Interviewer: What is the target?

Designer: A protein containing a PPM-type phosphatase domain. The site is a patch of loops, helices and strands, with both hydrophobic and charged side chains. Nothing here is measured: the structures and the effect of each edit are computed predictions.

Interviewer: The target sequence is: MDIGFRTDKGRMRSNNEDACYVMPRDRVFVIADGVGGSNSGEIASRTAVTGIIDYVDRHPVDALKTPGQIHQYFDTCVREINFRVLENSRRFEQNRGMATTVVIAFIRKNKMYVTNVGDSRAYVYRKGRLEQITEDHTYVNSLVKAGVITEKEAESHENKNMITRAVGAEPKIESDFFIAPVMKDDIILLCTDGLYGEVKKNDIVSKLSEGKTMGDTCYDLIEMANMNGGNDNITIICLKITEDDLDE

The starting binder, a nanobody numbered sequentially along its chain, is: QVQLVESGGGLVQAGDSLRLSCAASGRTFSDYFYAWFRQAPGKEREFVAAILAPGGITYYADSVRGRFTISKDNAKNTVNLRMNSLKSEDTAIYYCAAMKAREGRLISSPVYYDYWGQGTQVTVSS

Predicted complex (target, then binder):
């Protein structure tokens, strides 16, 4: 597996409230986009990521055998990190209202298992096509699903940044769970809205098709997001699937 | 700017229904997103329900989903919360809140709501 990951503050923000982590041996990959005032989003995203690392360390993924077990494992993981972020928000007044998005990708054999809360995204790039696996937990996506606005109108909507679910926002959390097949030469893209809000889908596809290393691909995508405005924190994980990855 | 006044609280038995109303006055009612929050003694203020315009999309906390219904009446400038199948755990002060549509980042976070009512007490006895 060729693994690239990179996070960048962007050009306009005073700090970076995104977080990411790669666990290559466990085949677990995490991205988070923190929200809140006074740098509390940074605390939220880092608390969630470290909580996931601790959870995976305490509960080895090797024991998981079925999709149902994988679903329950990551559902429990999300509930635990939700409690950690919420409890941390109560310790300090400046952390009140902090929350974070989370995307967790887990690769076992020829499948990817994705757990999502919020508007960070997982995609699969295959043979020139980029398909979003996750569904955004946003107000505008609710409007699109209800037929009130088009997907095009959602991209420029005044409230396009309003999320409807986040880790640490409420005592109970409901995550989404997706299963996608993976094949040799697939590129898995995990990203925050700092990428997809600044870089058009066709330009992402163009960069993914260049055949560079995933490290160089992440650098190029961040550079493009910054050239297009860099209005938000930008965080990316790129995974290129090899033949040997499909047997594990 | 908007001013919010809650009404309809009271003492009820478990399993009963109750309807809260929030009267909104001041600027245009439709410029804001509205929510109900609640605070039980010794606990943090928690999200209950929101109604967003345009489209009238509604959101509910898991603890009230299927039991509570938020609605709004643009003619009367009111936001209503119908509470069915009440439990002792629903005992709290209920607050109406308003958020400017352009500035919200998270529907369920109280930090994005700029305007708050004084609250109305709901007590559910077993």
């Amino acid at each position: 597996m060729d693994i690239g990951f990179r996070t960048d503050k962007g050009r306009m923000r005073s700090n970076n409230e995104d977080a990411c982590y790669v666990m290559p041996r466990d085949r677990v990959f995490v991205i988070a986009d923190g929200v809140g005032g006074s740098n509390s989003g940074e605390i939220a995203s880092r608390t969630a990521v470290t909580g996931i690392i601790d959870y995976v360390d305490r509960h080895p993924v090797d024991a998981l055998k079925t999709p149902g077990q994988i679903h329950q494992y990551f559902d429990t993981c999300v509930r635990e990190i939700n409690f950690r972020v919420l409890e941390n928000s109560r310790r300090f007044e400046q952390n009140r209202g902090m929350a974070t998005t989370v995307v967790i990708a887990f690769i076992r054999k020829n499948k990817m298992y994705v757990t999502n809360v919020g508007d960070s995204r997982a995609y699969v790039y295959r043979k020139g096509r980029l398909e979003q696996i996750t569904e955004d937990h946003t107000y505008v996506n609710s409007l699109v699903k209800a037929g009130v606005i088009t997907e095009k109108e959602a991209e420029s909507h005044e409230n396009k940044n309003m999320i409807t679910r986040a880790v640490g926002a409420e005592p109970k959390i409901e995550s989404d769970f997706f299963i996608a097949p993976v094949m040799k030469d697939d590129i898995i893209l995990l990203c925050t809205d700092g990428l997809y809000g600044e870089v058009k889908k066709n330009d992402i596809v163009s960069k993914l098709s260049e055949g560079k290393t995933m490290g160089d691909t992440c650098y190029d995508l961040i550079e493009m997001a910054n050239m297009n405005g860099g209005n938000d924190n930008i965080t990316i994980i790129c995974l290129k699937i090899t033949e040997d990855d499909l047997d594990e | 700017q908007v001013q919010l006044v809650e009404s309809g609280g009271g003492l009820v038995q478990a399993g009963d229904s109750l309807r809260l109303s929030c009267a909104a006055s001041g600027r245009t009612f439709s410029d804001y997103f509205y929510a109900w929050f609640r605070q039980a003694p010794g606990k943090e203020r928690e999200f209950v329900a929101a109604i967003l315009a345009p489209g009238g999309i509604t959101y509910y906390a898991d603890s009230v989903r299927g039991r509570f219904t938020i609605s709004k009446d643009n003619a009367k400038n009111t936001v209503n919360l119908r509470m069915n199948s009440l439990k002792s755990e629903d005992t709290a002060i209920y607050y109406c809140a308003a958020m400017k549509a352009r500035e919200g980042r998270l529907i369920s976070s109280p930090v994005y709501y700029d305007y708050w009512g004084q609250g109305t007490q709901v007590t559910v006895s077993s």

The first step is L52I/G104N. Binder Leu52, in CDR2, rests on target Tyr139, and Gly104, in CDR3, grazes target Met162. Does this reduce affinity?

Designer: Yes, predicted affinity falls sharply, and no reliable pose emerges. Branching near the backbone at 52, or losing glycine's flexibility at 104, could be responsible. The starting design stays.

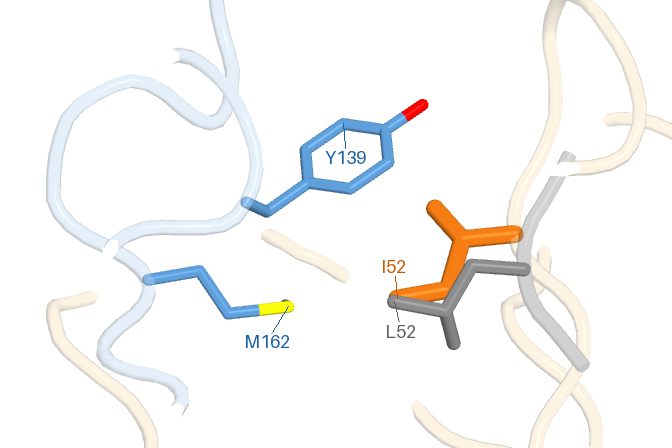
L52I near target Tyr139 and Met162, with the old side chain gray, the new one orange and target residues blue. These views use one predicted model apiece and draw its polar contacts as dashes; a bond that most other predictions lack is treated as absent in the text.

Interviewer: The backbone of CDR3's Ala101 hydrogen-bonds to target Asn159. Does A101P bind less or more avidly than the running best?

Designer: Far less avidly, by prediction, with no convincing placement. Proline lacks an amide hydrogen and restricts the backbone, which may distort the loop. It is discarded.

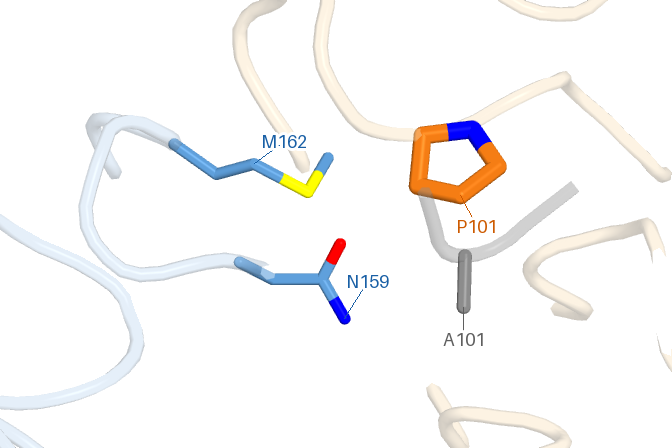
A101P beside target Asn159 and Met162.

Interviewer: Asp114, in CDR3, has no lasting target contact. True or false: D114N changes binding very little.

Designer: False; predicted binding improves, and this becomes the running best. Asn114 makes no steady contact either, but binder Arg105 gains a salt bridge to target Asp33 and a hydrogen bond to target Asn161's backbone. Binder Arg102 replaces Ala101 in bonding to target Asn159. Removing the negative charge may let the loop settle differently.

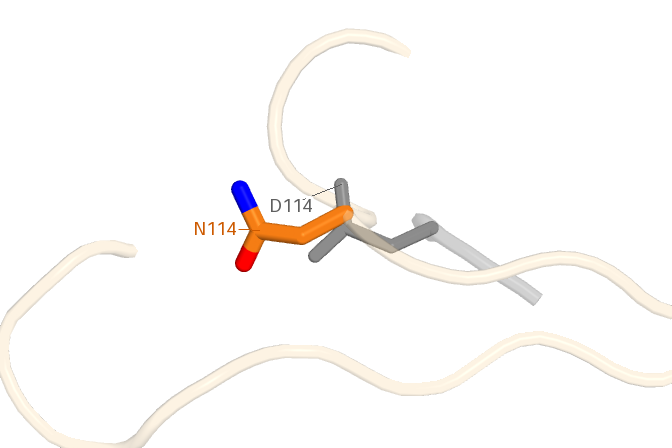
D114N, with no target residue near enough to draw.

Interviewer: Binder Tyr59, in CDR2, hydrogen-bonds to target Ser142 and lies against Thr164. Binder Arg105 pairs with target Asp33, Asp119 and Asp193, while binder Leu106 contacts target Val35, Ile163 and Ala166. True or false: Y59S/R105K/L106Y weakens binding.

Designer: True, it is predicted to be much weaker, without a trustworthy pose, so it is dropped. Serine is short, lysine lacks arginine's broad bonding group, and tyrosine may crowd leucine's niche. Their effects cannot be separated.

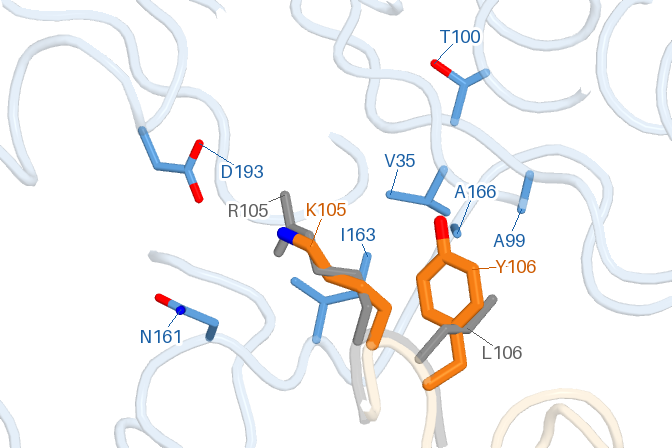
L106Y and R105K among target Val35, Asn161, Ile163, Ala166 and Asp193.

Interviewer: CDR2's Pro54 skims target Tyr139 and Leu143. CDR3's Arg102 leans on target Glu158 and bonds to Asn159 through its backbone. Does P54I/R102N leave binding unchanged?

Designer: Yes, essentially unchanged in the model, so the running best stands. Ile54 and Asn102 touch those same neighbours only lightly, while binder Ile57 gains contact with target Ser142. Neither original side chain seems essential.

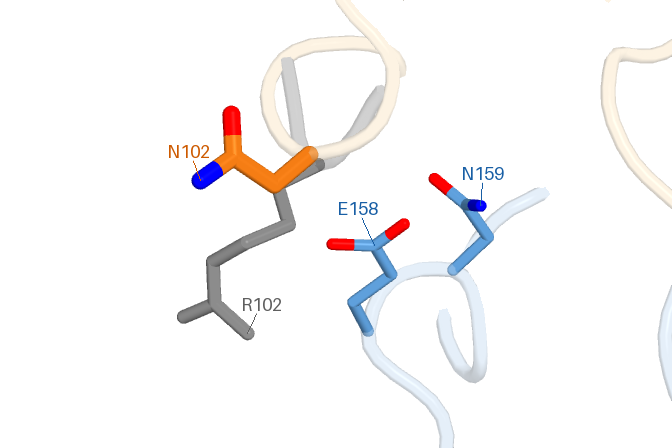
R102N beside target Glu158 and Asn159.

Interviewer: Imagine P54T/Y59W/P110S. Binder Pro54 and Tyr59 sit as before, and CDR3's Pro110 brushes target Gly97. How would affinity compare?

Designer: Predicted affinity is lower, and the edits are left behind. Thr54 makes only glancing contacts, and Ser110 no steady ones. Trp59 keeps target Thr164 but loses the Ser142 bond, and binder Asp62 loses its salt bridge to target Lys172. Those polar losses may contribute.

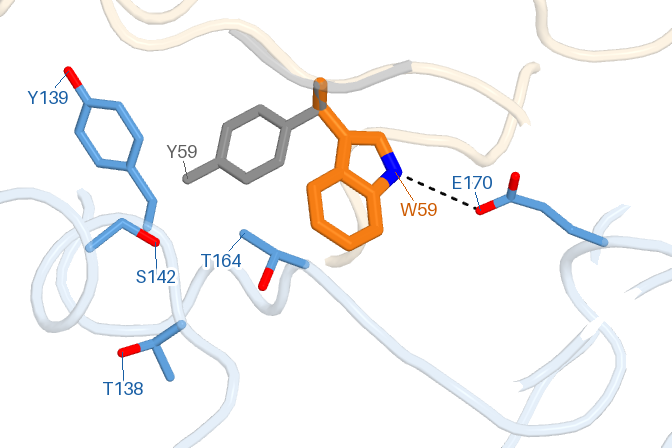
Y59W near target Tyr139, Ser142, Thr164 and Glu170.

Interviewer: Binder Leu52 rests on target Tyr139, which binder Ala53 just reaches. Does L52P/A53P reduce affinity?

Designer: No, predicted affinity holds about steady, and the running best is unchanged. The prolines preserve those contacts, though binder Ser108 leaves target Glu170. This part of CDR2 apparently tolerates a stiffer backbone.

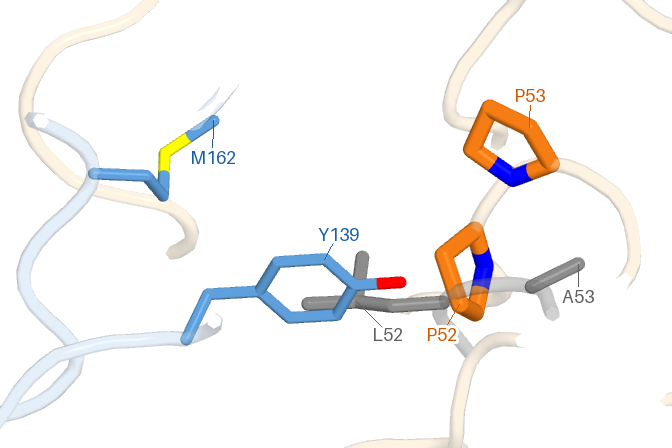
L52P and A53P near target Tyr139 and Met162.

Interviewer: CDR3's Ser109 hydrogen-bonds to the backbone of target Gly97. Is S109T less or more avid?

Designer: Less avid, according to the prediction, so serine stays. Threonine touches target Gly97 without the hydrogen bond, and binder Tyr112 loses its bond to target Gly36's backbone. The added methyl probably disturbs a close fit.

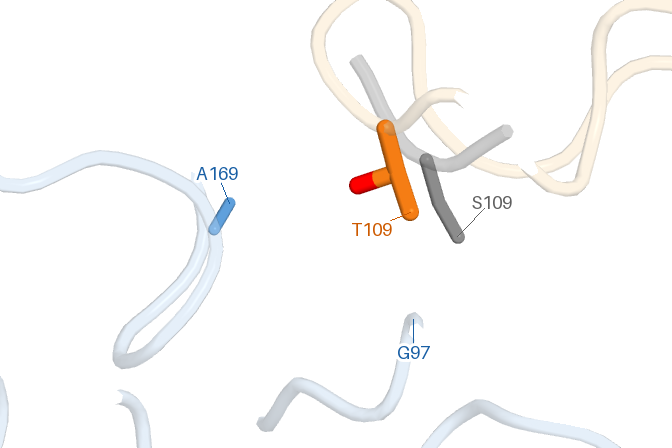
S109T beside target Gly97 and Ala169.

Interviewer: Take L52P/P54I/R102N, where the old residues meet target Tyr139, Leu143, Glu158 and Asn159. True or false: binding changes very little.

Designer: False; modelled binding improves, and all three carry forward. Pro52 lies on target Tyr139, Ile54 grazes it, and Asn102 retains arginine's contacts. Binder Ile57 and Ala101 gain target Ser142 and Glu158 respectively, while binder Phe33 loses target Met162. These edits appeared earlier in neutral steps, so the combination seems to matter.

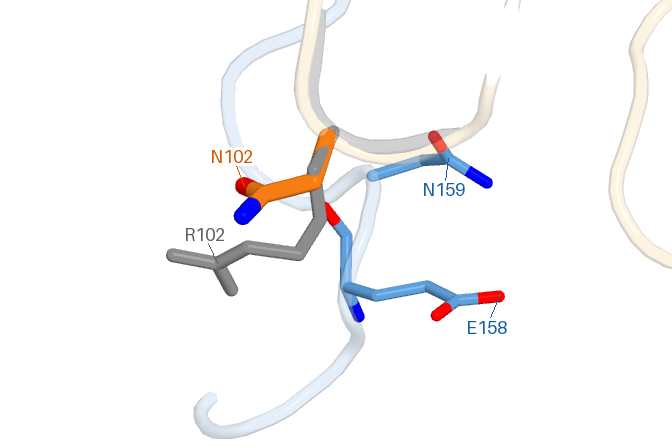
R102N with target Glu158 and Asn159.

Interviewer: Binder Tyr59 now lies against target Tyr139 and Thr164, CDR3's Met99 against target Met162, and Arg105 among the target's aspartates. True or false: Y59D/M99I/R105F weakens binding.

Designer: True, predicted binding collapses and the pose is uncertain, so none is kept. Phenylalanine cannot form salt bridges and aspartate offers little packing surface, though any of the edits could contribute.

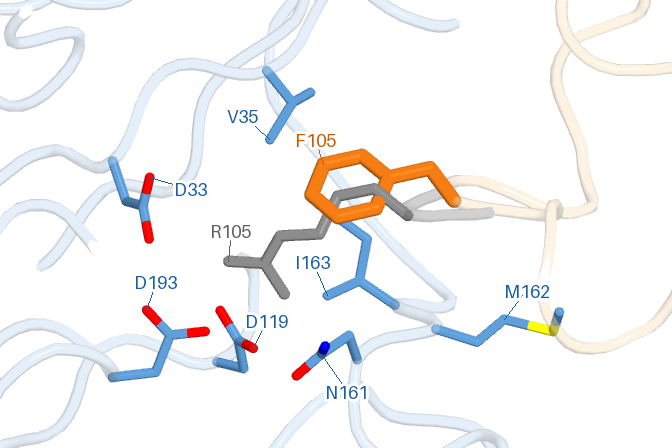
R105F near target Asp33, Val35, Asp119 and Asp193.

Interviewer: Neither CDR1's Tyr34 nor CDR2's Ala53 now touches the target consistently. Does Y34M/A53P leave binding unchanged?

Designer: No, predicted binding goes up, giving a new running best. Met34 has no steady contact, Pro53 brushes target Tyr139, and binder Phe33 regains target Met162. The loops may be better positioned, but neither edit can be credited alone.

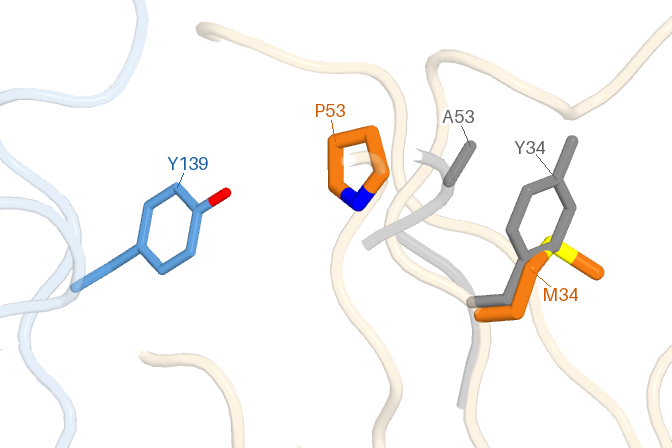
A53P and Y34M, with target Tyr139.

Interviewer: Imagine P52I/Y59K/G104E. Binder Pro52 and Tyr59 contact target Tyr139, Tyr59 also meets Thr164, and Gly104 skims target Met162. How would affinity compare?

Designer: It is predicted to be far lower, with no dependable pose, so the running best stays. As in the first step, isoleucine at 52 accompanies the loss of Gly104. Both are suspects, as is losing Tyr59's ring.

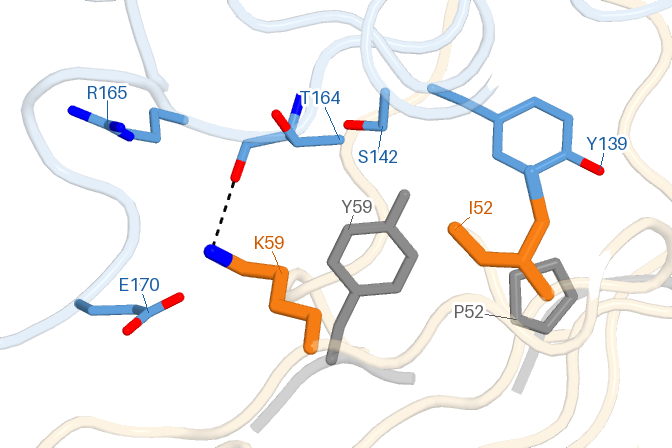
Y59K and P52I near target Tyr139, Ser142, Thr164 and Glu170.

Interviewer: Binder Ile54's backbone now hydrogen-bonds to target Tyr139, Tyr59 spans target Tyr139 and Thr164, and Met99 meets target Met162. Does I54F/Y59L/M99F reduce affinity?

Designer: Yes, computed affinity drops steeply, and the set is rejected. Phe54 loses steady contact, Leu59 keeps only target Thr164, and Phe99 still meets target Met162. Binder Phe33 loses target Met162, and Tyr112 its bond to target Gly36. Shape seems to matter here, beyond being hydrophobic.

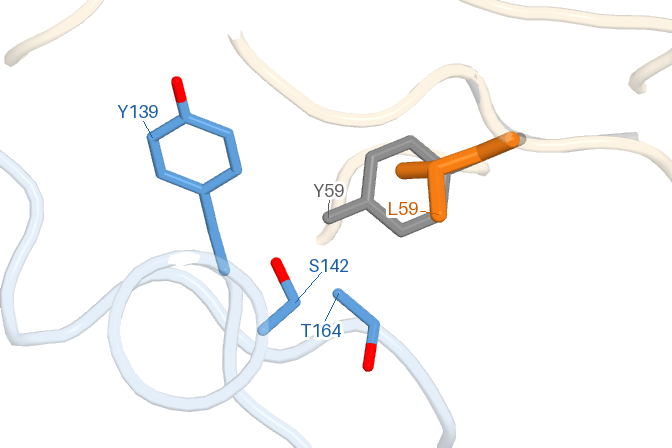
Y59L beside target Tyr139, Ser142 and Thr164.

Interviewer: CDR3's Ile107 nestles against target Met162 and Thr164, bonding backbone to backbone with Ile163. Is I107T less or more avid?

Designer: Much less avid in the prediction, so isoleucine remains. Threonine keeps the backbone bond and target Met162 but loses Thr164. A smaller, polar side chain probably fills this spot poorly.

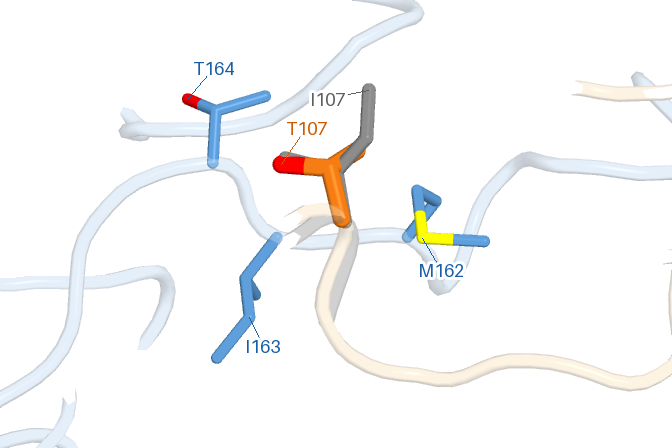
I107T against target Met162, Ile163 and Thr164.

Interviewer: Binder Ile54 bonds to target Tyr139. Besides its salt bridges, binder Arg105 contacts target Val35 and the backbones of Asn161 and Ile163. True or false: I54V/R105N changes binding very little.

Designer: False; predicted binding deteriorates, and neither edit is adopted. Val54 keeps its bond and binder Tyr59 regains target Ser142, but Asn105 retains only the backbone bond to target Ile163. The missing salt bridges are the likelier cause.

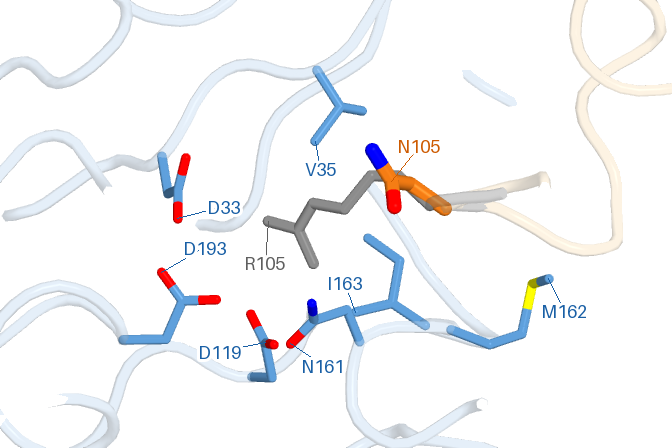
R105N near target Asp33, Asp119, Ile163 and Asp193.

Interviewer: And R105V alone, replacing that same salt-bridging arginine? True or false: it makes a weaker binder.

Designer: True, far weaker by prediction, so arginine stays. Valine keeps target Val35 and the Ile163 bond but loses the salt bridges. Binder Ser108 gains target Glu170, while Ser109 and Tyr112 lose their hydrogen bonds. Arginine's reach and charge probably anchor the loop.

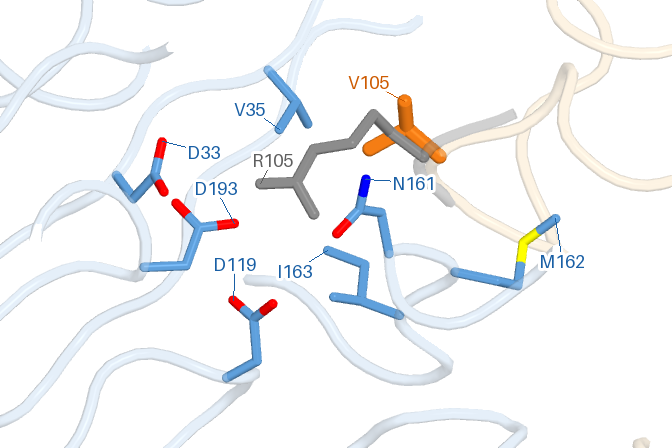
R105V near target Asp33, Val35, Asp119 and Asp193.

Interviewer: Which design comes out best overall?

Designer: The one carrying Y34M/L52P/A53P/P54I/R102N/D114N. It is predicted to bind far better than the start, with moderate confidence in the modelled interface.

Its sequence is: QVQLVESGGGLVQAGDSLRLSCAASGRTFSDYFMAWFRQAPGKEREFVAAIPPIGGITYYADSVRGRFTISKDNAKNTVNLRMNSLKSEDTAIYYCAAMKANEGRLISSPVYYNYWGQGTQVTVSS

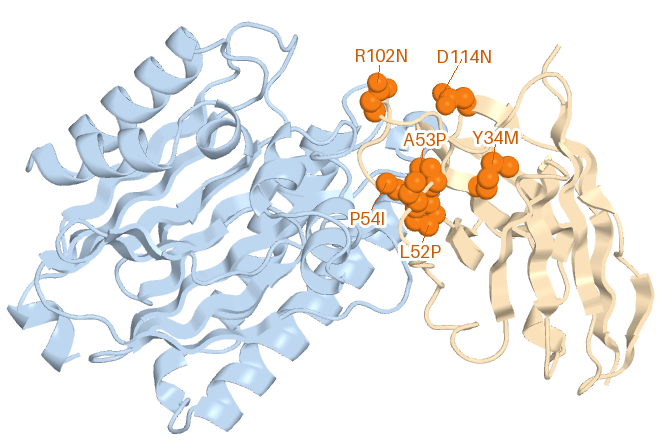
The final complex, target pale blue and binder pale orange, with side chains that differ from the start as orange spheres.

Interviewer: What does this target want from a binder?

Designer: The predictions favor a CDR3 with arginine at 105 for target Asp33, Asp119 and Asp193, isoleucine at 107 against target Met162 and Thr164, and a small serine at 109 bonding to target Gly97. Binder Leu106, Met99 and Phe33 add hydrophobic packing, and Tyr112 bonds to target Gly36.

Around target Tyr139, they favor binder Pro52, Pro53 and Ile54, introduced in combinations, and tyrosine at 59, although that position is never changed alone. Away from the contacts, they prefer neutral asparagine to aspartate at binder position 114.

They argue against uncharged residues at 105, threonine at 107 or 109, proline at 101 and, less certainly, replacing Gly104.